A phenylalanine, with its broad aromatic ring, sits on a strand of the target, a DUF2185 domain-containing protein from Xanthomonadales. The site around it mixes leucines with charged residues, and the binder is a helical miniprotein of 72 residues.

Target sequence: MSHPHAFQSWPFSLPVETGVFTTRQVLEGLEPIREVYHDPDGDWQFLCGTTLDAKDLKLVCLGCMVENDPTIGELAEMPPSWCATRQESGCEWIQEPYEPREDEA

Starting binder: RPHRRARDLFIERLVEELSAALRDLPRQRRRVEEGGDPGLVVEAMREVLEDPGARISPEVRREMERFIEEHR

Modelled complex:
Amino acid sequence: MSHPHAFQSWPFSLPVETGVFTTRQVLEGLEPIREVYHDPDGDWQFLCGTTLDAKDLKLVCLGCMVENDPTIGELAEMPPSWCATRQESGCEWIQEPYEPREDEA
Amino acid sequence: RPHRRARDLFIERLVEELSAALRDLPRQRRRVEEGGDPGLVVEAMREVLEDPGARISPEVRREMERFIEEHR
Repeated sequence: MSHPHAFQSWPFSLPVETGVFTTRQVLEGLEPIREVYHDPDGDWQFLCGTTLDAKDLKLVCLGCMVENDPTIGELAEMPPSWCATRQESGCEWIQEPYEPREDEA
Repeated sequence: RPHRRARDLFIERLVEELSAALRDLPRQRRRVEEGGDPGLVVEAMREVLEDPGARISPEVRREMERFIEEHR
């Protein structure tokens, strides 16, 4: 799943190989990362903001996400139960608290 | 806007993959499809990963391995 990464500086406190969630669209370069969630349980989600279907979700290493878009390093100190959103690549991240919705399933 | 945790949606996808991979083991398949216990899903993942004849893609296999390693 992970491949070797060589970073001159690493912005997160988590290891480079930490598993994080993203979408197929982000991995394939079809969409930029627009929404980042740092969940209460410590999970990180880096999402395109256009779809959130179960079939599009992927679990990858955090290093892969930083290589995809280094601007997420700006969010390295964002606490759990916060999210960051932006309209498009190149826009500033707007950080705010959030609580995930528990699905009825 | 409301936001489901990606972990929950990812588990739903893995359950679908596990159900397909367990088609020749209907007892285990029913246990996974009945849901509710994450421990049973992890056990089913381990069984599928230990079976070299299991019909899962290399991508899904790696995802299961990472999930088990990080989330008992």

Every structure and binding effect here comes from calculation rather than experiment. All swaps are in the binder, each made on the best design so far.

## R1L+R7L

Q: What happens when leucines replace arginines at the binder's N-terminus and in helix 1?

A: R1L+R7L comes out ahead in the prediction and is carried forward. The starting binder has no reliable placement, whereas this design settles on the target. L1 makes no lasting contact, and L7 only grazes target D41 and D43. These sparse contacts do not explain the gain, and neither swap can be credited alone.

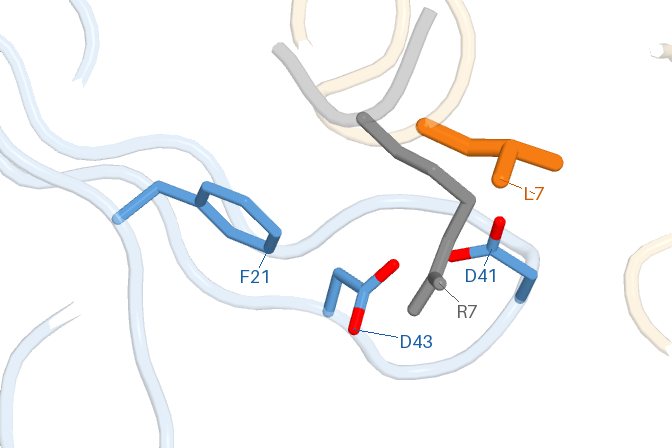
R7L near target F21, D41 and D43, with the old side chain gray, the new one orange and target residues blue. Only one of the repeated predictions is pictured each time, with dashes for its possible hydrogen bonds; the discussion ignores those that don't recur across predictions.

## D37E

Q: Does lengthening an acidic side chain in a binder loop matter?

A: D37E leaves predicted affinity about the same and is not kept. Neither aspartate nor glutamate holds a contact with the target here.

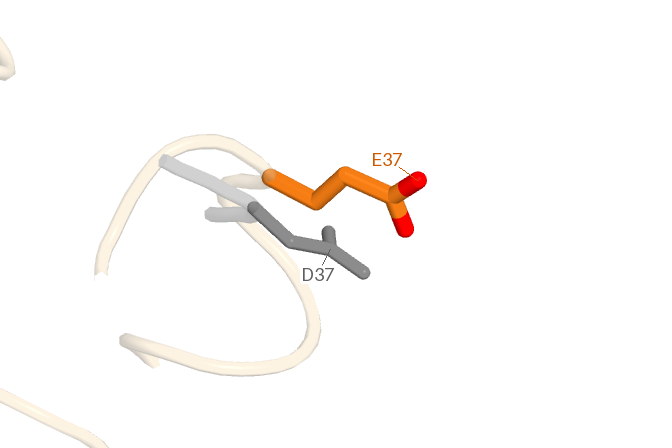
D37E, with no target residue near enough to draw.

## E70K

Q: What does reversing a charge near the end of helix 4 do?

A: E70K is predicted to bind more tightly and is kept. The glutamate rests against target T18 and hydrogen-bonds to the backbone of target G19. Lysine preserves that bond, lies against target F21 and L59, and forms a salt bridge with target D43. It probably suits this spot because its carbon chain covers nonpolar surface while its positive tip reaches an acid. Elsewhere, some packing is gained and several N-terminal contacts are lost.

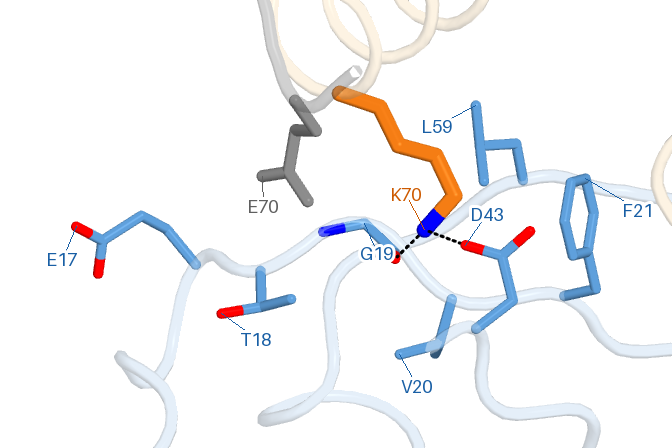
E70K beside target T18, G19, F21, D43 and L59.

## R66F

Q: How does an aromatic ring fare in place of an arginine in helix 4?

A: R66F is roughly level by the score, so R66 stays. Arginine hydrogen-bonds to target M1 and S2 and touches target L59 and V60. Phenylalanine gives up the bonds and extends the packing to target G19 and C61, while binder F67 loses target L59. The gains and losses may cancel.

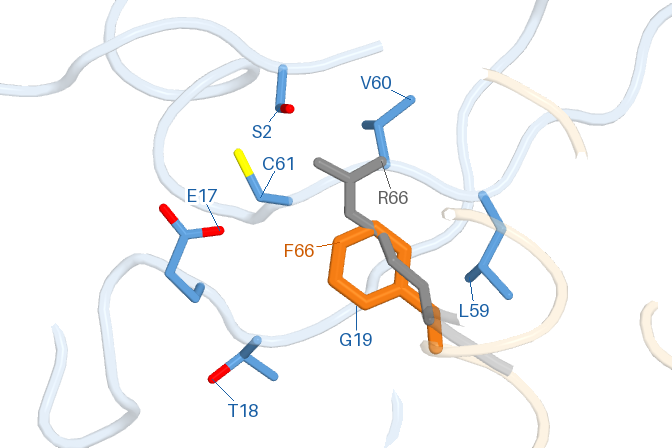
R66F among target S2, G19, L59, V60 and C61.

## E63Q

Q: What if a glutamate in helix 4 becomes its neutral amide?

A: Predicted affinity increases with E63Q, making this the best design so far. Both residues hydrogen-bond to the backbone of target L59, but glutamine also nestles against target K58 and L59. A neutral group may be easier to bury there than a charge. Some packing elsewhere is lost, while binder H3 regains its backbone bond to target R101 and binder R4 engages target Q45 and D103.

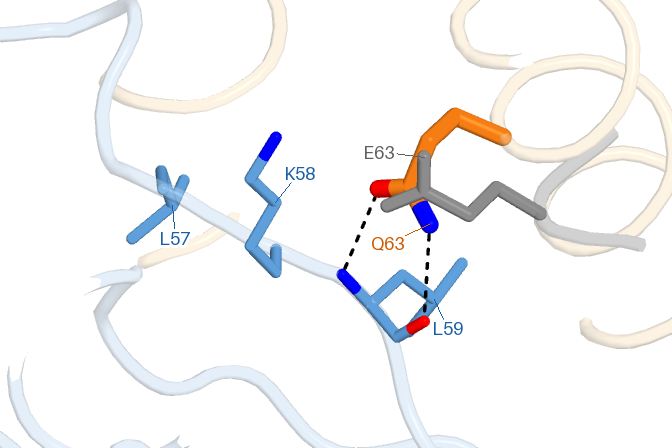
E63Q next to target L57, K58 and L59.

## R5F+Q63V

Q: What follows from nonpolar swaps in both the N-terminal loop and helix 4?

A: R5F+Q63V is strongly disfavored by the calculation and is dropped. The binder no longer has a dependable placement. Phenylalanine cannot reproduce R5's salt bridge with target D41, and valine's side chain cannot hydrogen-bond to the backbone of target L59. Either loss could be responsible.

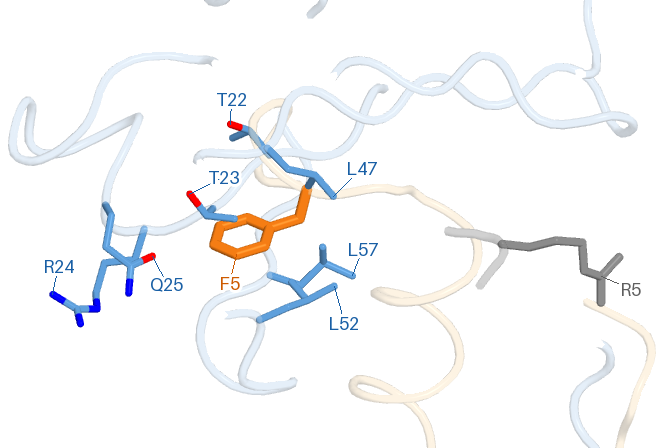
R5F, with the variant laid onto the earlier pose, near target R24, L47, L52 and L57.

## D8H

Q: How does histidine compare with aspartate early in helix 1?

A: D8H comes out far behind in the prediction, so D8 remains. The aspartate lies against target D103 despite their shared charge, and histidine replaces that apparent repulsion with a hydrogen bond. This local change does not explain the result. Binder L9 and E12 do lose their contacts with target L52 and A54, which may matter, although binder E16 gains target K55.

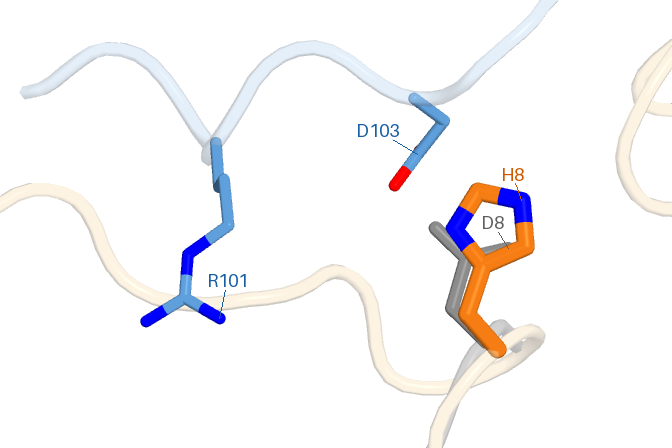
D8H beside target R101 and D103.

## S19A

Q: Does removing a hydroxyl farther along helix 1 change anything?

A: The calculation is essentially indifferent to S19A, and serine stays. Alanine generally suits helices, but neither residue steadily touches the target.

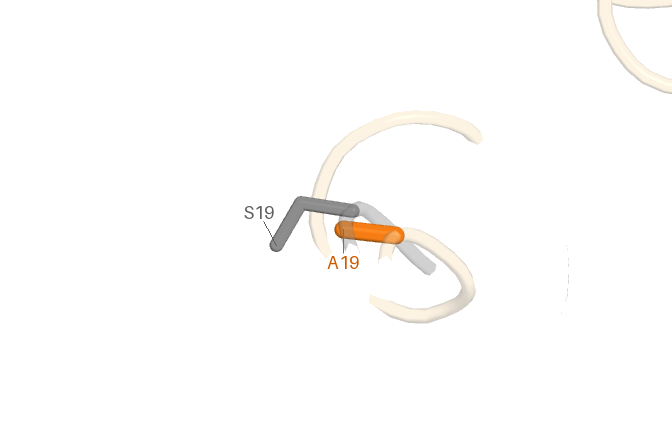
S19A, with no target residue within drawing range.

## R4Q+F10L

Q: What about glutamine in the N-terminal loop together with leucine in helix 1?

A: Predicted affinity decreases sharply with R4Q+F10L, which is discarded. In the best design so far, R4 pairs with target D103, and F10 sits against target F21 and L57. The variant finds no convincing pose. The lost charge, the lost ring or both could account for that.

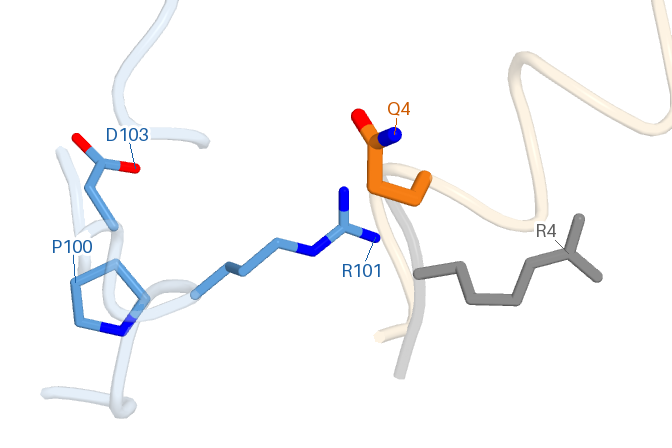
R4Q near target P100, R101 and D103.

## F10R+R13D

Q: What happens when helix 1 gains a charge at one position and reverses another a turn later?

A: F10R+R13D is far inferior by the score and is set aside, with no trustworthy pose. Arginine brings charge to a position that faces nonpolar target F21 and L57. Aspartate is probably too short to replace R13, which lies along target A54 and K55 and hydrogen-bonds to the backbone of target L57, despite the positive target K58 nearby.

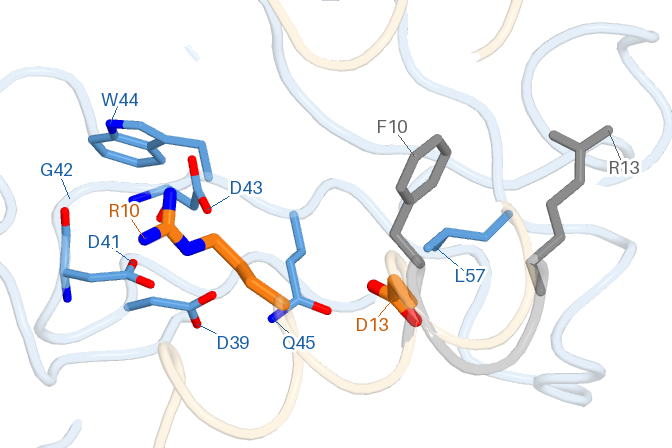
F10R+R13D, with the variant laid onto the earlier pose, near target D39, D41, D43, Q45 and L57.

## R5H+R13I

Q: How do histidine in the N-terminal loop and isoleucine in helix 1 compare with arginines?

A: R5H+R13I is predicted to bind much more weakly and is not kept. Its placement is uncertain. Histidine, mostly neutral, is probably a poorer partner for target D41, and isoleucine has no polar tip to offer the backbone of target L57. The two effects cannot be separated.

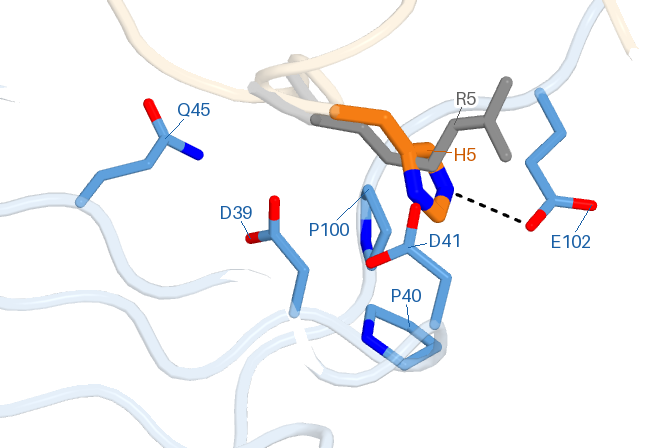
R5H near target D39, D41 and P100.

## E34R

Q: What does a charge reversal in helix 2 do?

A: E34R makes little difference to predicted affinity, and E34 stays. Neither side chain engages the target consistently. Binder R4 loses its salt bridge with target D103, which suggests that this pairing is dispensable.

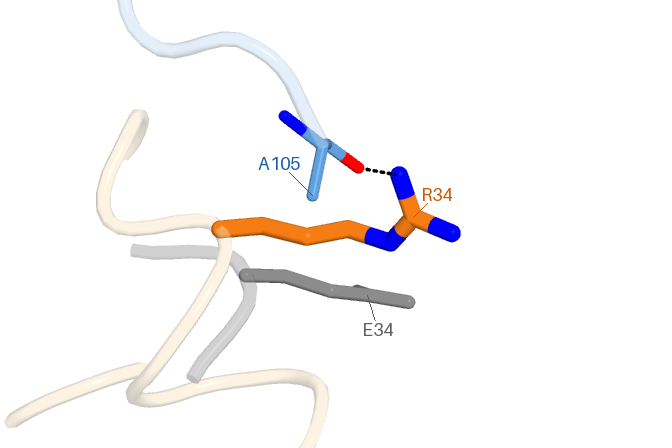
E34R with target A105.

## L7H+R13M

Q: How does helix 1 fare with a histidine and a methionine swapped in?

A: L7H+R13M falls far behind in the prediction and is dropped. H7 reaches target F21, where leucine only brushes target D41 and D43. Methionine keeps R13's contact with target A54 but loses target K55 and the bond to target L57. Binder R4 and A6 also lose or exchange backbone bonds, so the cost may be spread across the interface.

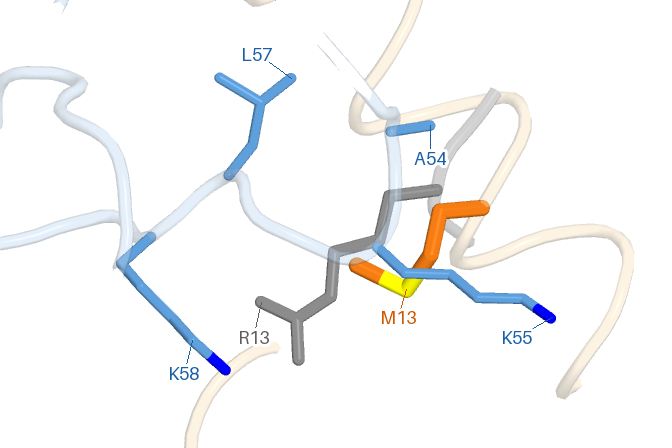
R13M beside target A54, K55, L57 and K58.

## A6L+R13W

Q: What if helix 1 carries bulkier hydrophobic side chains?

A: The calculation heavily disfavors A6L+R13W, and neither swap is kept. A6 fits against target F21, D43 and Q45, with its backbone bonded to target D39. In the variant the binder shifts: L6 meets target A54 and L57, W13 touches only target K55, and binder P2 and H3 let go of target R101. Crowding at position 6 is plausible, but tryptophan may contribute too.

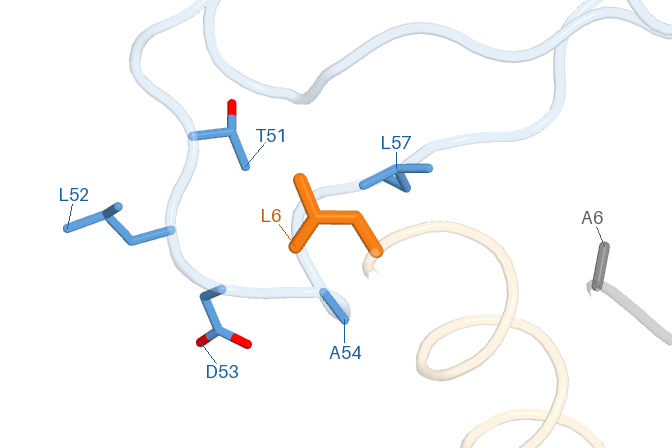
A6L, with the old binder laid onto the new pose, near target L52, A54 and L57.

## L9V+V60L

Q: What comes of shortening a nonpolar side chain in helix 1 and lengthening one in helix 4?

A: L9V+V60L is favored by the calculation and is carried forward. L9 leans on target L52, whereas V9 tucks against target A54 and L57, and binder E17 now reaches target K55. Binder position 60 makes no persistent contact either way. A snugger fit for V9 is the visible explanation, though L60 could help indirectly.

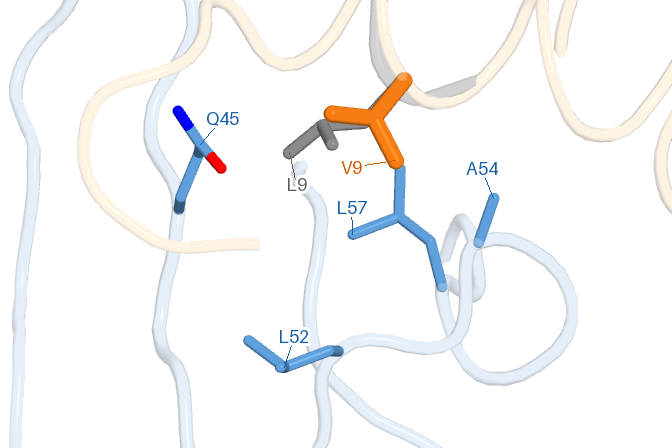
L9V among target Q45, L52, A54 and L57.

## A20E

Q: Does an extra acid in helix 1 matter?

A: A20E about ties with the best design so far in the prediction and is not adopted. Neither residue maintains contact with the target.

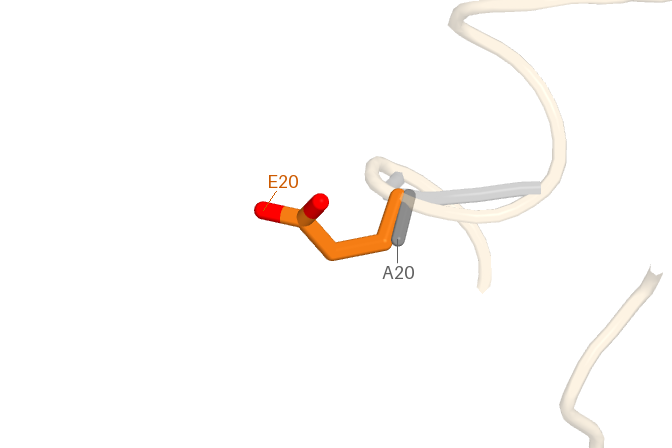
A20E, with no target residue close enough to show.

## R5P+R13N

Q: What happens with proline in the N-terminal loop and asparagine in helix 1?

A: Predicted affinity decreases greatly with R5P+R13N, so both arginines stay. Proline loses target D41 and P100, while asparagine trades R13's contacts for a bond to the backbone of target A54. The binder shifts, and its H3 and R4 lose their bonds. New contacts from binder F10 and E16 apparently cannot compensate.

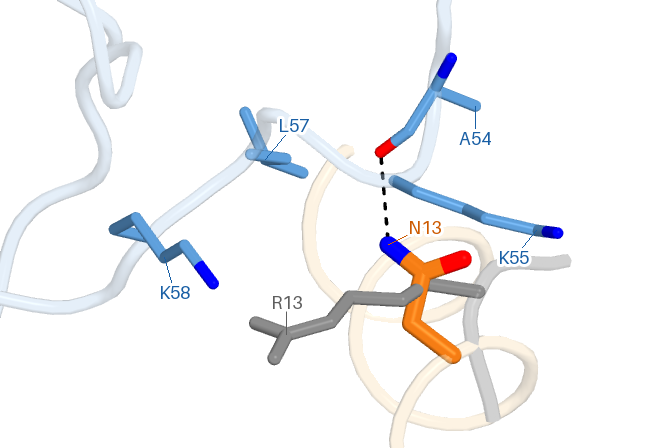
R13N beside target A54, K55, L57 and K58.

## The final design

The best design overall is R1L+R7L+L9V+V60L+E63Q+K70, where K70 comes from the E70K swap. It is far superior to the start by the score, and its interface is predicted with confidence.

Final binder: LPHRRALDVFIERLVEELSAALRDLPRQRRRVEEGGDPGLVVEAMREVLEDPGARISPELRRQMERFIEKHR

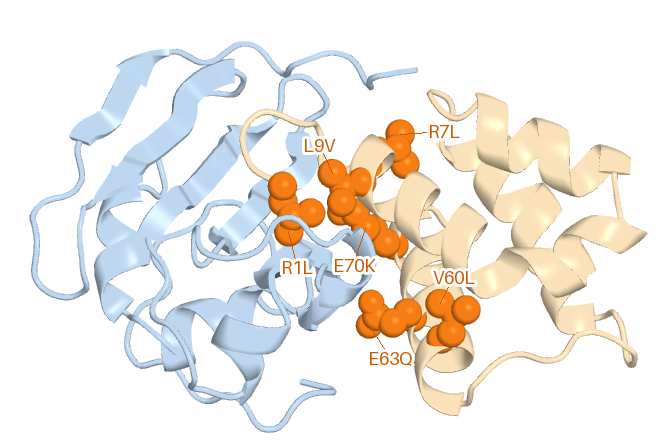
The final complex, with the target pale blue, the binder pale orange and side chains that differ from the start as orange spheres.

The predictions favor a binder that covers target F21, L57 and L59 with helices 1 and 4 and hydrogen-bonds to the nearby backbone. The clearest evidence comes from single swaps in helix 4: lysine at 70, which spans the nonpolar patch to target D43, and neutral glutamine at 63, which meets the backbone of target L59.

At the binder's other end, they favor arginine at 5 for target D41, a small residue at 6, a compact hydrophobe at 9, an aromatic ring at 10, and arginine at 13 for both packing and hydrogen bonding. These preferences are less certain because they come from paired swaps, although every design replacing R5, F10 or R13 falls far behind.

By these predictions, avoid stripping those residues, adding bulk at 6, or exchanging D8 for histidine merely because it sits near another acid. The swaps tried at binder positions 19, 20, 34 and 37, which lack steady target contacts, offer no clear computed gain.